# Side-chain swaps in a nanobody designed against Paramecium ALG13

A loop phenylalanine, flanked by an arginine and a lysine, marked the site on the target, the UDP-N-acetylglucosamine transferase subunit ALG13 from Paramecium. This stretch offered a binder an aromatic ring between two long, positively charged side chains.

Target sequence: MKQQSIFVTVGSTNFDELIKAIDNQEAQNQLKQLGYNKVVCQIGSGNYEPKTEFFRFKSSLSEDYQKADLIICHCGAGTILECLKLKKKIIVVNNDTLMNNHQMELFNALTKQQLVCGIKSTKQIQSELIDKIKESSQLKAYPLPEPNKIDSIIDSMF

Starting nanobody: QVQLQESGGGLVEAGGSLRLSCLGSGLISSLIWVGWFRQAPGKEREFVASIFIDDGSTNYADSVKGRFTISRDNAKNTVYLQMSSLKPEDTAVYYCAGSDKKYKEVWGQGTQVTVSS

The two are predicted to dock like this:
């Protein structure tokens, strides 16, 4: 069985709910059954320190993106663009608990045009995360849009 | 390996100011980032502020934005947390932390900040 890895990244934000959901023992057991035997979390300013390998900040995440078979990321424009330019499979998770969160506008724009797959709300992470991961590994249902299409949408919004 | 030591904690009245210092036993320039965390009694440790060593970019928790400033002085091998408009809820043990280039975290022993009303 091919051994695969997941990289979880939240930028500089506090996204404990996402980190807790992936670090949950039942979730980790299910990920191992799906062939994901390595999970690395970039937890930013979060308070929850997972049992999986983690770090808070690096000057560049390019190597972490390139090593991963699947990236689960917060809804940050820079993060999404970089991962898509590297032709990585991504699941975008929106943190709707942040005040003045331009991420919600970006999430809605990208998912309305079916350019990314994601989880809209922190309340849905526990119920949807493993299923989204299963979908990403079993289906070629997430076409990688051209990066300039994503750039165009982001530029039109900001 | 760099070791971090905090100083500058103490008792201060609400509305007052305090500056914490984080001194490295080795060069702080060998770290990727240095930051401050705090822990009040009975609460989880929480992020306060961080600074990236290479480009000086900073991050702040929402609860301290506009009141706290993180800065670095290379000549003194020190990172500072300038705290202003202090509130009783800022009372905590403040920890300096950072990450080396192998991405291992290093932590200081903590300094007590107490804000009286």
């Amino acid at each position: 069985m091919k051994q695969q890895s997941i990289f979880v990244t939240v930028g500089s934000t506090n996204f404990d709910e996402l980190i807790k959901a992936i670090d949950n023992q039942e979730a980790q057991n299910q990920l191992k059954q799906l062939g994901y035997n390595k999970v690395v979390c970039q937890i930013g300013s979060g308070n929850y320190e997972p049992k999986t390998e983690f770090f808070r900040f690096k000057s560049s995440l390019s190597e972490d993106y390139q090593k991963a078979d699947l990236i689960i990321c917060h809804c940050g424009a820079g993060t999404i663009l970089e991962c898509l330019k590297l032709k990585k499979k991504i699941i975008v998770v929106n943190n709707d608990t942040l005040m003045n969160n331009h991420q919600m506008e970006l999430f809605n724009a990208l998912t309305k045009q079916q350019l990314v797959c994601g989880i809209k709300s922190t309340k849905q992470i526990q119920s949807e995360l493993i299923d989204k991961i299963k979908e990403s590994s079993q289906l070629k249902a997430y076409p990688l849009p051209e990066p300039n299409k994503i750039d165009s949408i982001i530029d039109s919004m900001f | 390996q760099v070791q971090l030591q905090e100083s500058g904690g103490g008792l201060v009245e609400a509305g007052g100011s305090l500056r914490l210092s984080c001194l490295g036993s080795g060069l702080i320039s060998s770290l990727i980032w240095v930051g401050w965390f705090r822990q009040a009694p009975g609460k989880e440790r929480e992020f306060v502020a961080s600074i990236f060593i290479d480009d000086g970019s900073t991050n702040y928790a929402d609860s301290v934005k506009g009141r706290f400033t993180i800065s670095r002085d290379n000549a003194k091998n020190t990172v500072y947390l300038q705290m202003s408009s202090l509130k009783p809820e800022d009372t905590a043990v403040y920890y300096c932390a950072g990450s080396d280039k192998k991405y291992k975290e290093v932590w200081g022993q903590g300094t007590q900040v107490t804000v009286s009303s």

All structures and shifts in binding were computed, and none was checked by experiment. Residues were numbered sequentially along each chain, without an antibody numbering scheme.

In the starting model, the binder's Trp33 (CDR1), Phe47 (framework) and Phe52 (CDR2) gathered around target Phe57. Binder Trp33, Phe37 and Glu105 met target Arg56, while binder Phe52 and Tyr103 lay against target Lys58. Each variant was made from, and compared with, the best design so far, called the working design. All swaps were in the binder.

## 1. Glu105Gln

Glu105Gln, in CDR3, gave a better predicted binder. The glutamate had formed a salt bridge with target Arg56 but also sat near the negative charge of target Glu49. Glutamine held Arg56 through a hydrogen bond, probably relieving the repulsion while keeping a polar partner for the arginine. Although binder Phe52 lost its packing with target Ser59, the swap entered the working design.

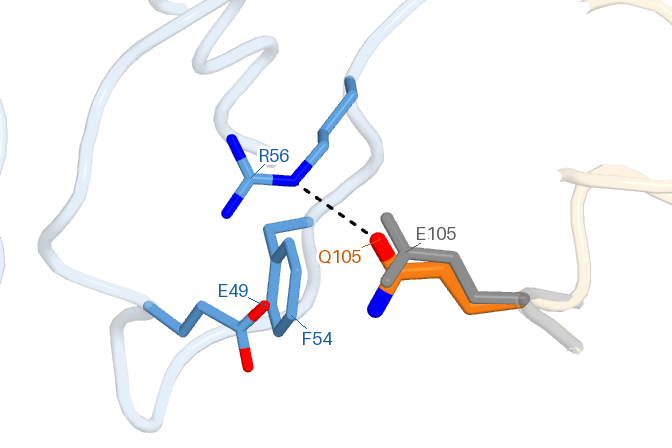
Glu105Gln, with the old side chain in gray, the new one in orange and target Glu49, Phe54 and Arg56 in blue. Each close-up shows one of several predicted models, with close polar atoms joined by dashes; the text counts only contacts that most of the models share.

## 2. Tyr103Asp

The CDR3 swap Tyr103Asp ranked far worse. Tyrosine had rested against target Lys58, whereas the aspartate variant could not be placed reliably on the target. A short acid apparently could not replace the broad ring, even near a lysine. Tyr103 was retained.

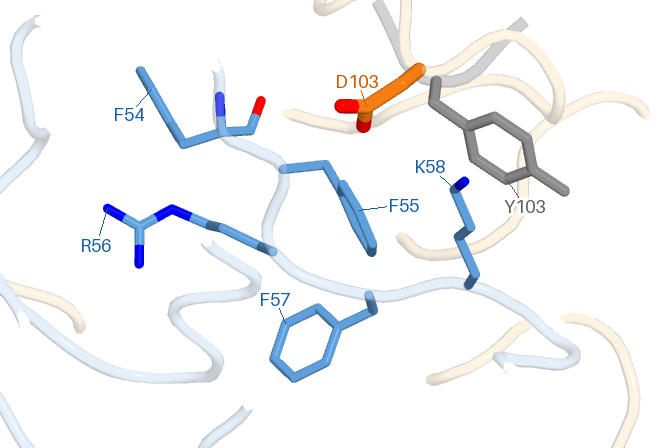
Tyr103Asp laid onto the earlier design's pose, beside target residues Phe54 through Lys58.

## 3. Trp33Met

With Trp33Met in CDR1, the nanobody was a far poorer predicted binder. The indole had covered target Arg56 and Phe57, and no dependable binding geometry emerged without it. Methionine is hydrophobic but lacks the flat face that probably suited both partners, and it was not kept.

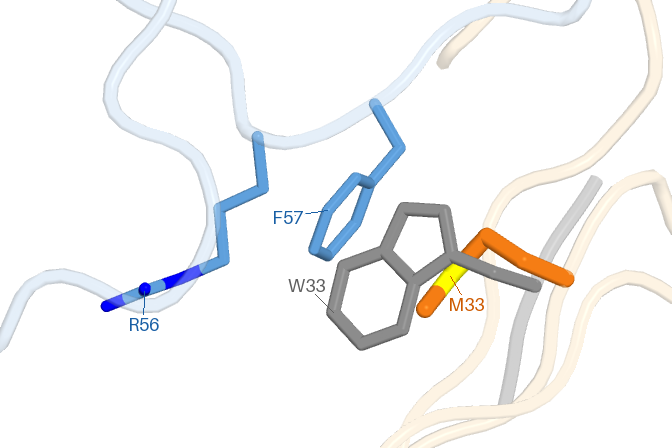
Trp33Met beside target Arg56 and Phe57.

## 4. Ile32Val, Trp33Leu, Asn59Asp and Tyr103Ile

A variant combining Ile32Val, Trp33Leu, Asn59Asp and Tyr103Ile ranked far worse and was dropped. Binder Ile32 and Tyr103 had contacted target Lys58, Trp33 had spanned target Arg56 and Phe57, and Asn59 in CDR2 had grazed target Ser12. The new complex was too uncertain to interpret. Losing two aromatic rings was a plausible cause, but the swaps could not be separated.

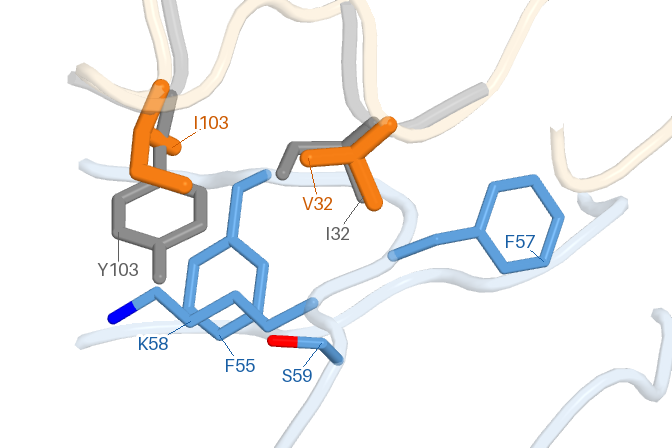
Tyr103Ile and Ile32Val superimposed on the earlier pose, with target Phe55, Phe57, Lys58 and Ser59.

## 5. Ile32Glu

Ile32Glu, in CDR1, produced a much poorer predicted binder. Isoleucine had leaned on target Lys58, and the glutamate variant found no convincing placement. Opposite charges alone were evidently insufficient, perhaps because this long acid fitted the space badly. Isoleucine stayed in the working design.

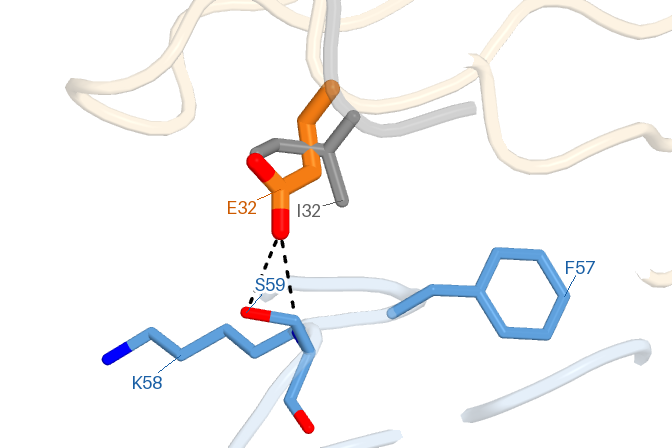
Ile32Glu near target Phe57, Lys58 and Ser59.

## 6. Phe52Pro

The Phe52Pro variant ranked far worse and was set aside. The CDR2 phenylalanine had packed against target Phe57, but with proline the binding mode was unresolved. Proline removes the aromatic surface and restricts the backbone, either of which could have disturbed the fit.

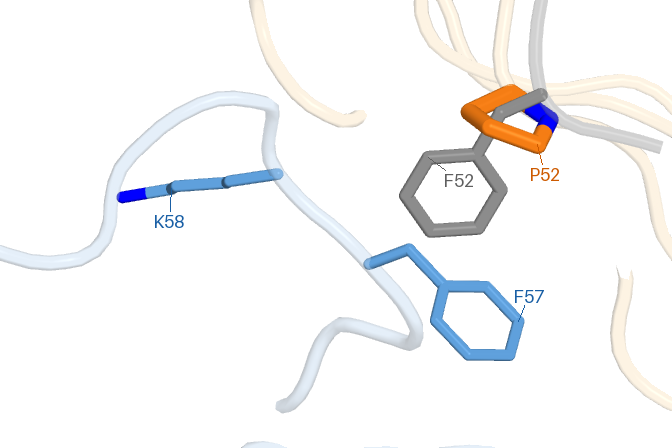
Phe52Pro beside target Phe57 and Lys58.

## 7. Trp33Phe

Trp33Phe made the nanobody a far poorer predicted binder. Tryptophan's contacts with target Arg56 and Phe57 gave way to a complex that could not be modelled with confidence. Aromatic character alone seemed inadequate, suggesting that the larger indole was needed to reach both residues. Trp33 remained.

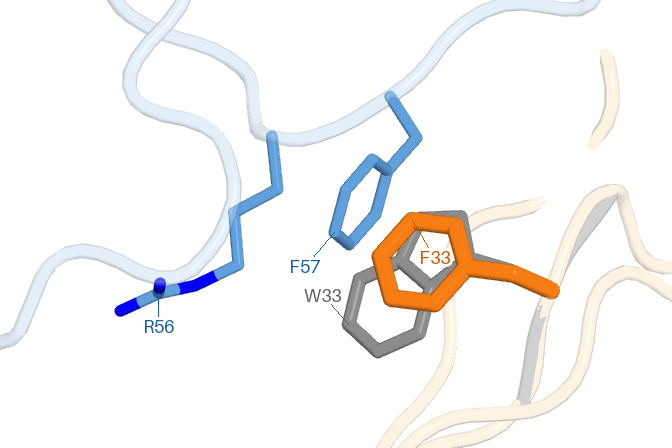
Trp33Phe laid onto the earlier pose, with target Arg56 and Phe57.

## 8. Ser50His

Ser50His, in CDR2, ranked better and was carried forward. Both side chains contacted target Phe57, but the imidazole may have offered that ring a broader surface.

Contacts also shifted elsewhere. Target Asn47 exchanged a backbone hydrogen bond with binder Phe47 for one with binder Arg45, and gained a hydrogen bond with binder Glu44. That glutamate also came near the like-charged target Asp16, and binder Ile32 left target Lys58. The gain may therefore have reflected a wider resettling of the interface.

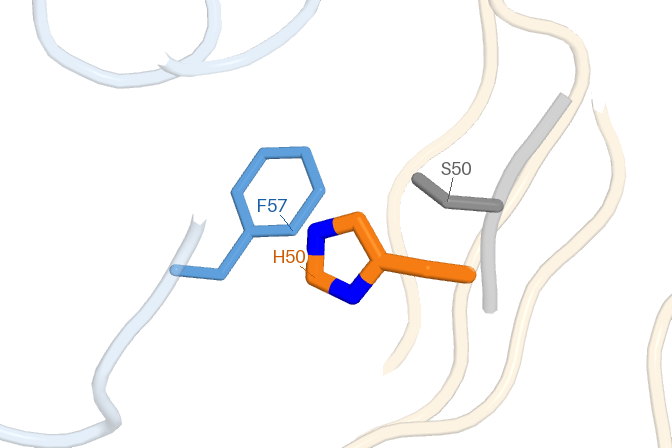
Ser50His next to target Phe57.

## 9. Phe52Trp, Asp54Gly, Asn59Thr and Tyr103Arg

Together, Phe52Trp, Asp54Gly, Asn59Thr and Tyr103Arg gave a much poorer predicted binder. In the working design, Phe52 lay along target Phe57, Lys58 and Ser59, and Tyr103 against target Phe55 and Lys58. Binder Asp54 and Asn59 only brushed target Ser59 and Ser12, respectively. The variant had no trustworthy placement and was discarded. An arginine near target Lys58 may have been repelled, although no swap was isolated.

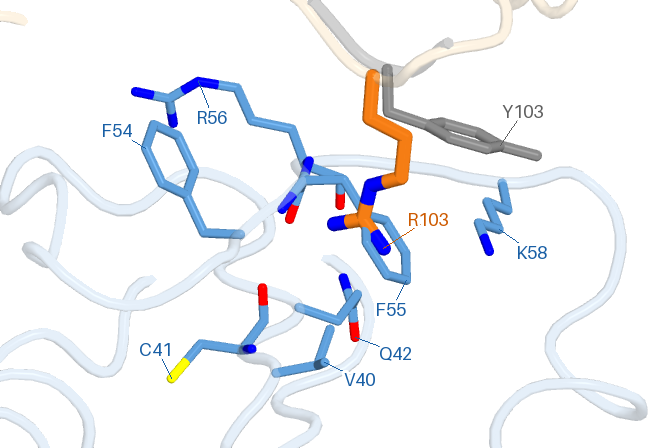
Tyr103Arg overlaid on the earlier pose, among target residues including Val40, Phe54, Phe55, Arg56 and Lys58.

## 10. Ser57Gly

Ser57Gly left the ranking essentially unchanged. Neither serine nor glycine at this CDR2 position made a lasting contact with the target, consistent with a side chain that contributed little to the interface. The working design kept its serine.

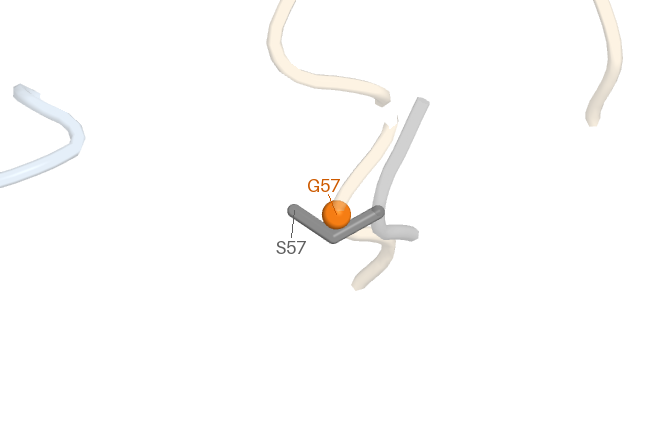
Ser57Gly in the binder, with no target residue close enough to be drawn.

## 11. Phe52Glu

With Phe52Glu, the design ranked far worse. The ring had covered target Phe57, Lys58 and Ser59, and the glutamate variant did not settle into a credible complex. This surface probably called for nonpolar packing, where a carboxylate would be costly to bury. The swap was rejected.

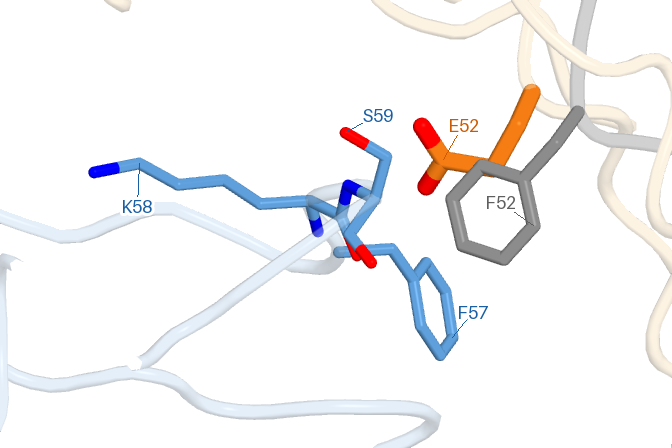
Phe52Glu alongside target Phe57, Lys58 and Ser59.

## 12. Gln105Tyr

Gln105Tyr yielded a far poorer predicted binder. By this stage, glutamine hydrogen-bonded to both Glu49 and Arg56 of the target and touched its Phe54. Tyrosine packed against Phe54 and Arg56 and bonded to the Arg56 backbone, but the link to Glu49 disappeared, as did the packing of binder Phe37 on Arg56. The compact amide, which was kept, seemed better suited to bridging the oppositely charged pair.

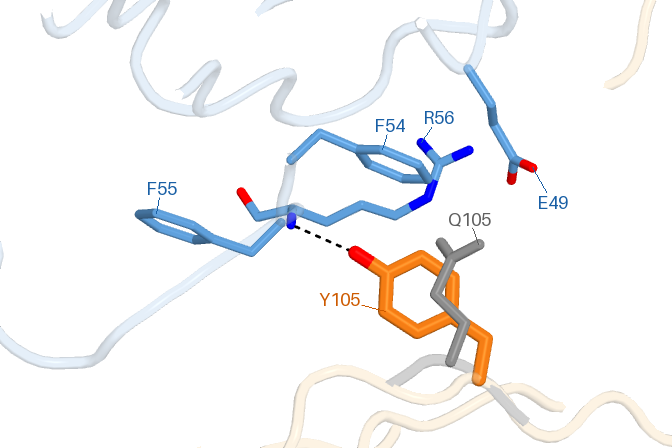
Gln105Tyr with target Glu49, Phe54, Phe55 and Arg56.

## 13. Ile32Asp, Phe52Leu, Ser57Gly and Ser99Gly

The combination of Ile32Asp, Phe52Leu, Ser57Gly and Ser99Gly ranked better and became the working design. Binder Asp32 lay against target Lys58, whereas isoleucine had only skimmed target Phe57. Leu52 preserved the packing along target Phe57, Lys58 and Ser59, and binder Tyr103 gained contact with target Glu53. Binder positions 57 and 99 (CDR3) had no persistent target contact before or after. A short acid beside the lysine may have helped, but no single swap could be credited.

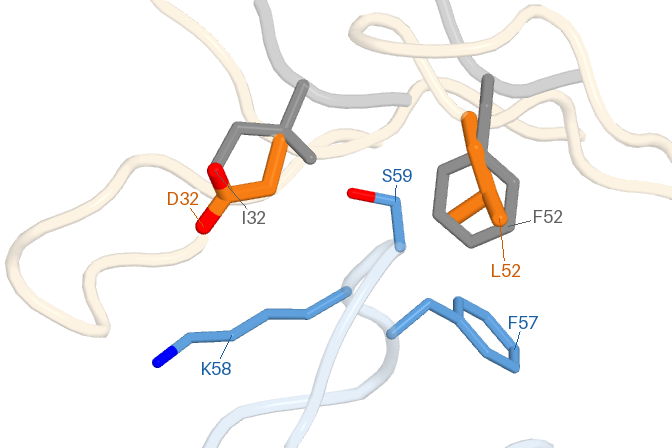
Phe52Leu and Ile32Asp beside target Phe57, Lys58 and Ser59.

## 14. Asp32Asn, His50Ser, Gly57Thr and Lys104Thr

The variant carrying Asp32Asn, His50Ser, Gly57Thr and Lys104Thr was a much poorer predicted binder and was not adopted. Binder Asp32 and His50 had met target Lys58 and Phe57, respectively, while Gly57 and the CDR3 residue Lys104 had no regular partners. The new interface could not be defined. Undoing the earlier histidine gain or neutralizing the aspartate could each have contributed.

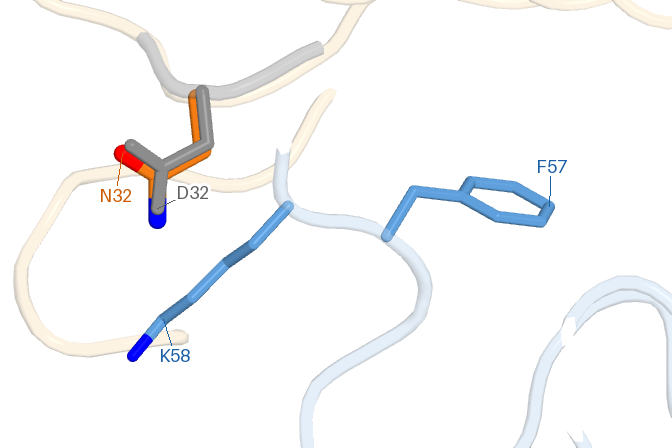
Asp32Asn superimposed on the earlier pose, with target Phe57 and Lys58.

## 15. Asp32Asn

On its own, Asp32Asn ranked far worse. Aspartate had packed against target Lys58, but asparagine made only glancing contact with it and with target Phe57. Binder Leu52 also lost its packing with target Phe57 and Ser59, and binder Tyr103 with target Glu53. Because the two side chains are nearly the same size, the negative charge probably mattered. The earlier glutamate result, although from a different background, suggested that length mattered too. Asp32 was retained.

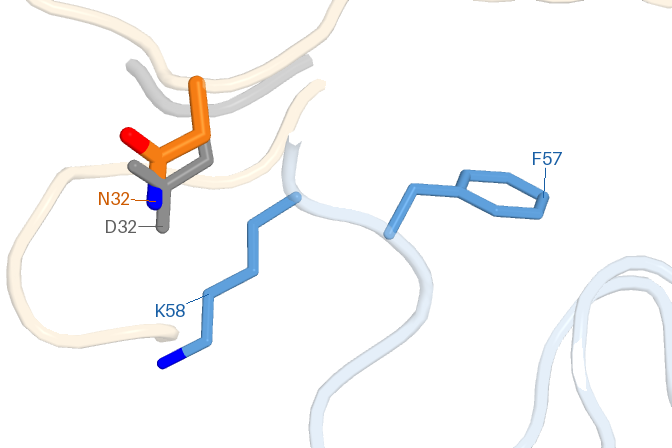
Asp32Asn beside target Phe57 and Lys58.

## 16. Asp32Ala, His50Ser, Lys104Arg and Gln105Glu

Introducing Asp32Ala, His50Ser, Lys104Arg and Gln105Glu gave a far poorer predicted binder. Binder Lys104 had no stable contact, but the other swaps replaced partners of target Lys58, Phe57, Glu49, Arg56 and Phe54. No reliable complex was obtained, and none of the swaps was kept. The result was consistent with the separate findings at positions 32, 50 and 105.

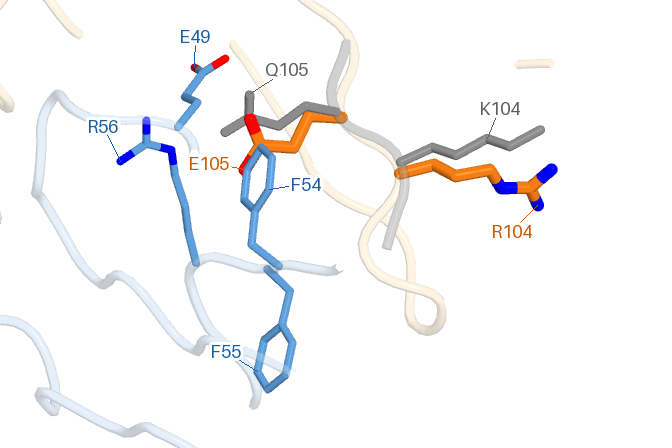
Gln105Glu and Lys104Arg laid onto the earlier pose, with target Glu49, Phe54, Phe55 and Arg56.

## 17. Leu52Met, Asp55Asn, Asn59Val and Tyr103Leu

With Leu52Met, Asp55Asn, Asn59Val and Tyr103Leu, the nanobody ranked far worse. Binder Tyr103 had nestled against target Val40, Glu53, Phe54 and Phe55 and hydrogen-bonded to target Asp64, whereas leucine reached only Phe55 and Lys58. In CDR2, Met52 kept target Lys58 and Ser59 but lost Phe57, Asn55 gave up a faint contact with target Ser59, and Val59 still grazed target Ser12. Losing the tyrosine's ring and hydroxyl was a plausible but unisolated cause. The working design stood.

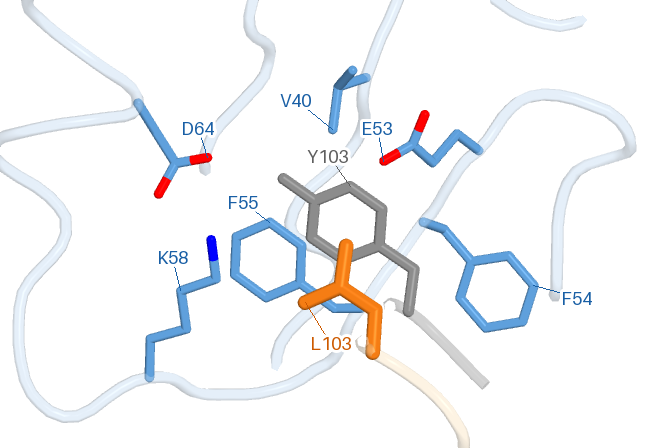
Tyr103Leu among target Val40, Glu53, Phe54, Phe55, Lys58 and Asp64.

## 18. Asp32Ile, Trp33Thr, Leu52Phe and Gln105Asn

Asp32Ile, Trp33Thr, Leu52Phe and Gln105Asn together made a much poorer predicted binder, which was discarded. All the replaced residues had contacted the target stretch from Arg56 to Ser59, and the variant's position on the target was uncertain. Ile32 and Phe52 had been accommodated in earlier designs, so the missing indole or the shorter amide at 105 seemed likelier sources of that uncertainty.

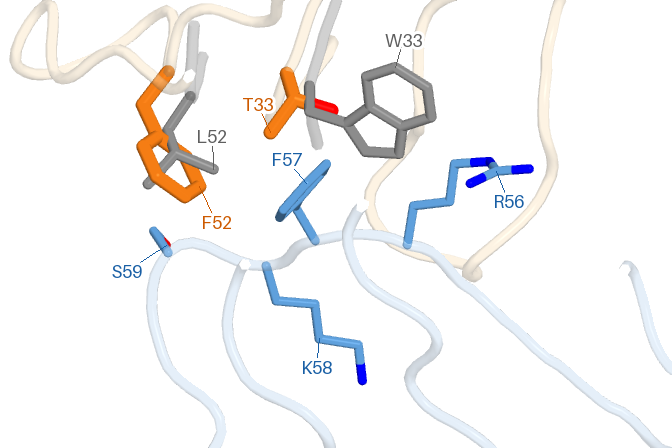
Leu52Phe and Trp33Thr with target Arg56, Phe57, Lys58 and Ser59.

## The final design and what the predictions favored

The best design overall was variant 13, a far better predicted binder than the starting nanobody, with a confidently modelled interface. It carried Ile32Asp, Ser50His, Phe52Leu, Ser57Gly, Ser99Gly and Glu105Gln.

Final sequence: QVQLQESGGGLVEAGGSLRLSCLGSGLISSLDWVGWFRQAPGKEREFVAHILIDDGGTNYADSVKGRFTISRDNAKNTVYLQMSSLKPEDTAVYYCAGGDKKYKQVWGQGTQVTVSS

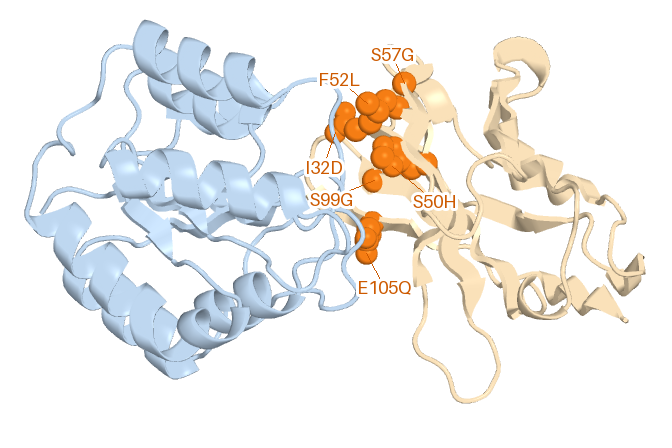
The whole final complex, with the target in pale blue, the binder in pale orange and the side chains that differ from the start as orange spheres.

The predictions favored a binder that enclosed target Phe57 with tryptophan at 33, histidine at 50 and a bulky nonpolar residue, leucine or phenylalanine, at 52. The unvaried framework added support, with Phe47 on target Phe57, Phe37 on target Arg56 and Arg45 in a salt bridge with target Glu49. Around this core, the preferred residues were a short acid at 32 beside target Lys58, a neutral glutamine at 105 bridging target Glu49 and Arg56, and a tyrosine at 103 with its ring on target Phe54 and Phe55 and a hydrogen bond to target Asp64. Binder position 57 accepted serine or glycine.

The predictions disfavored smaller replacements for Trp33 or Tyr103, proline or glutamate at 52, glutamate or asparagine at 32, and glutamate or tyrosine at 105. Despite the target's arginine and lysine, added acids were usually unfavorable, and a complementary charge appeared useful only where the side chain also fitted.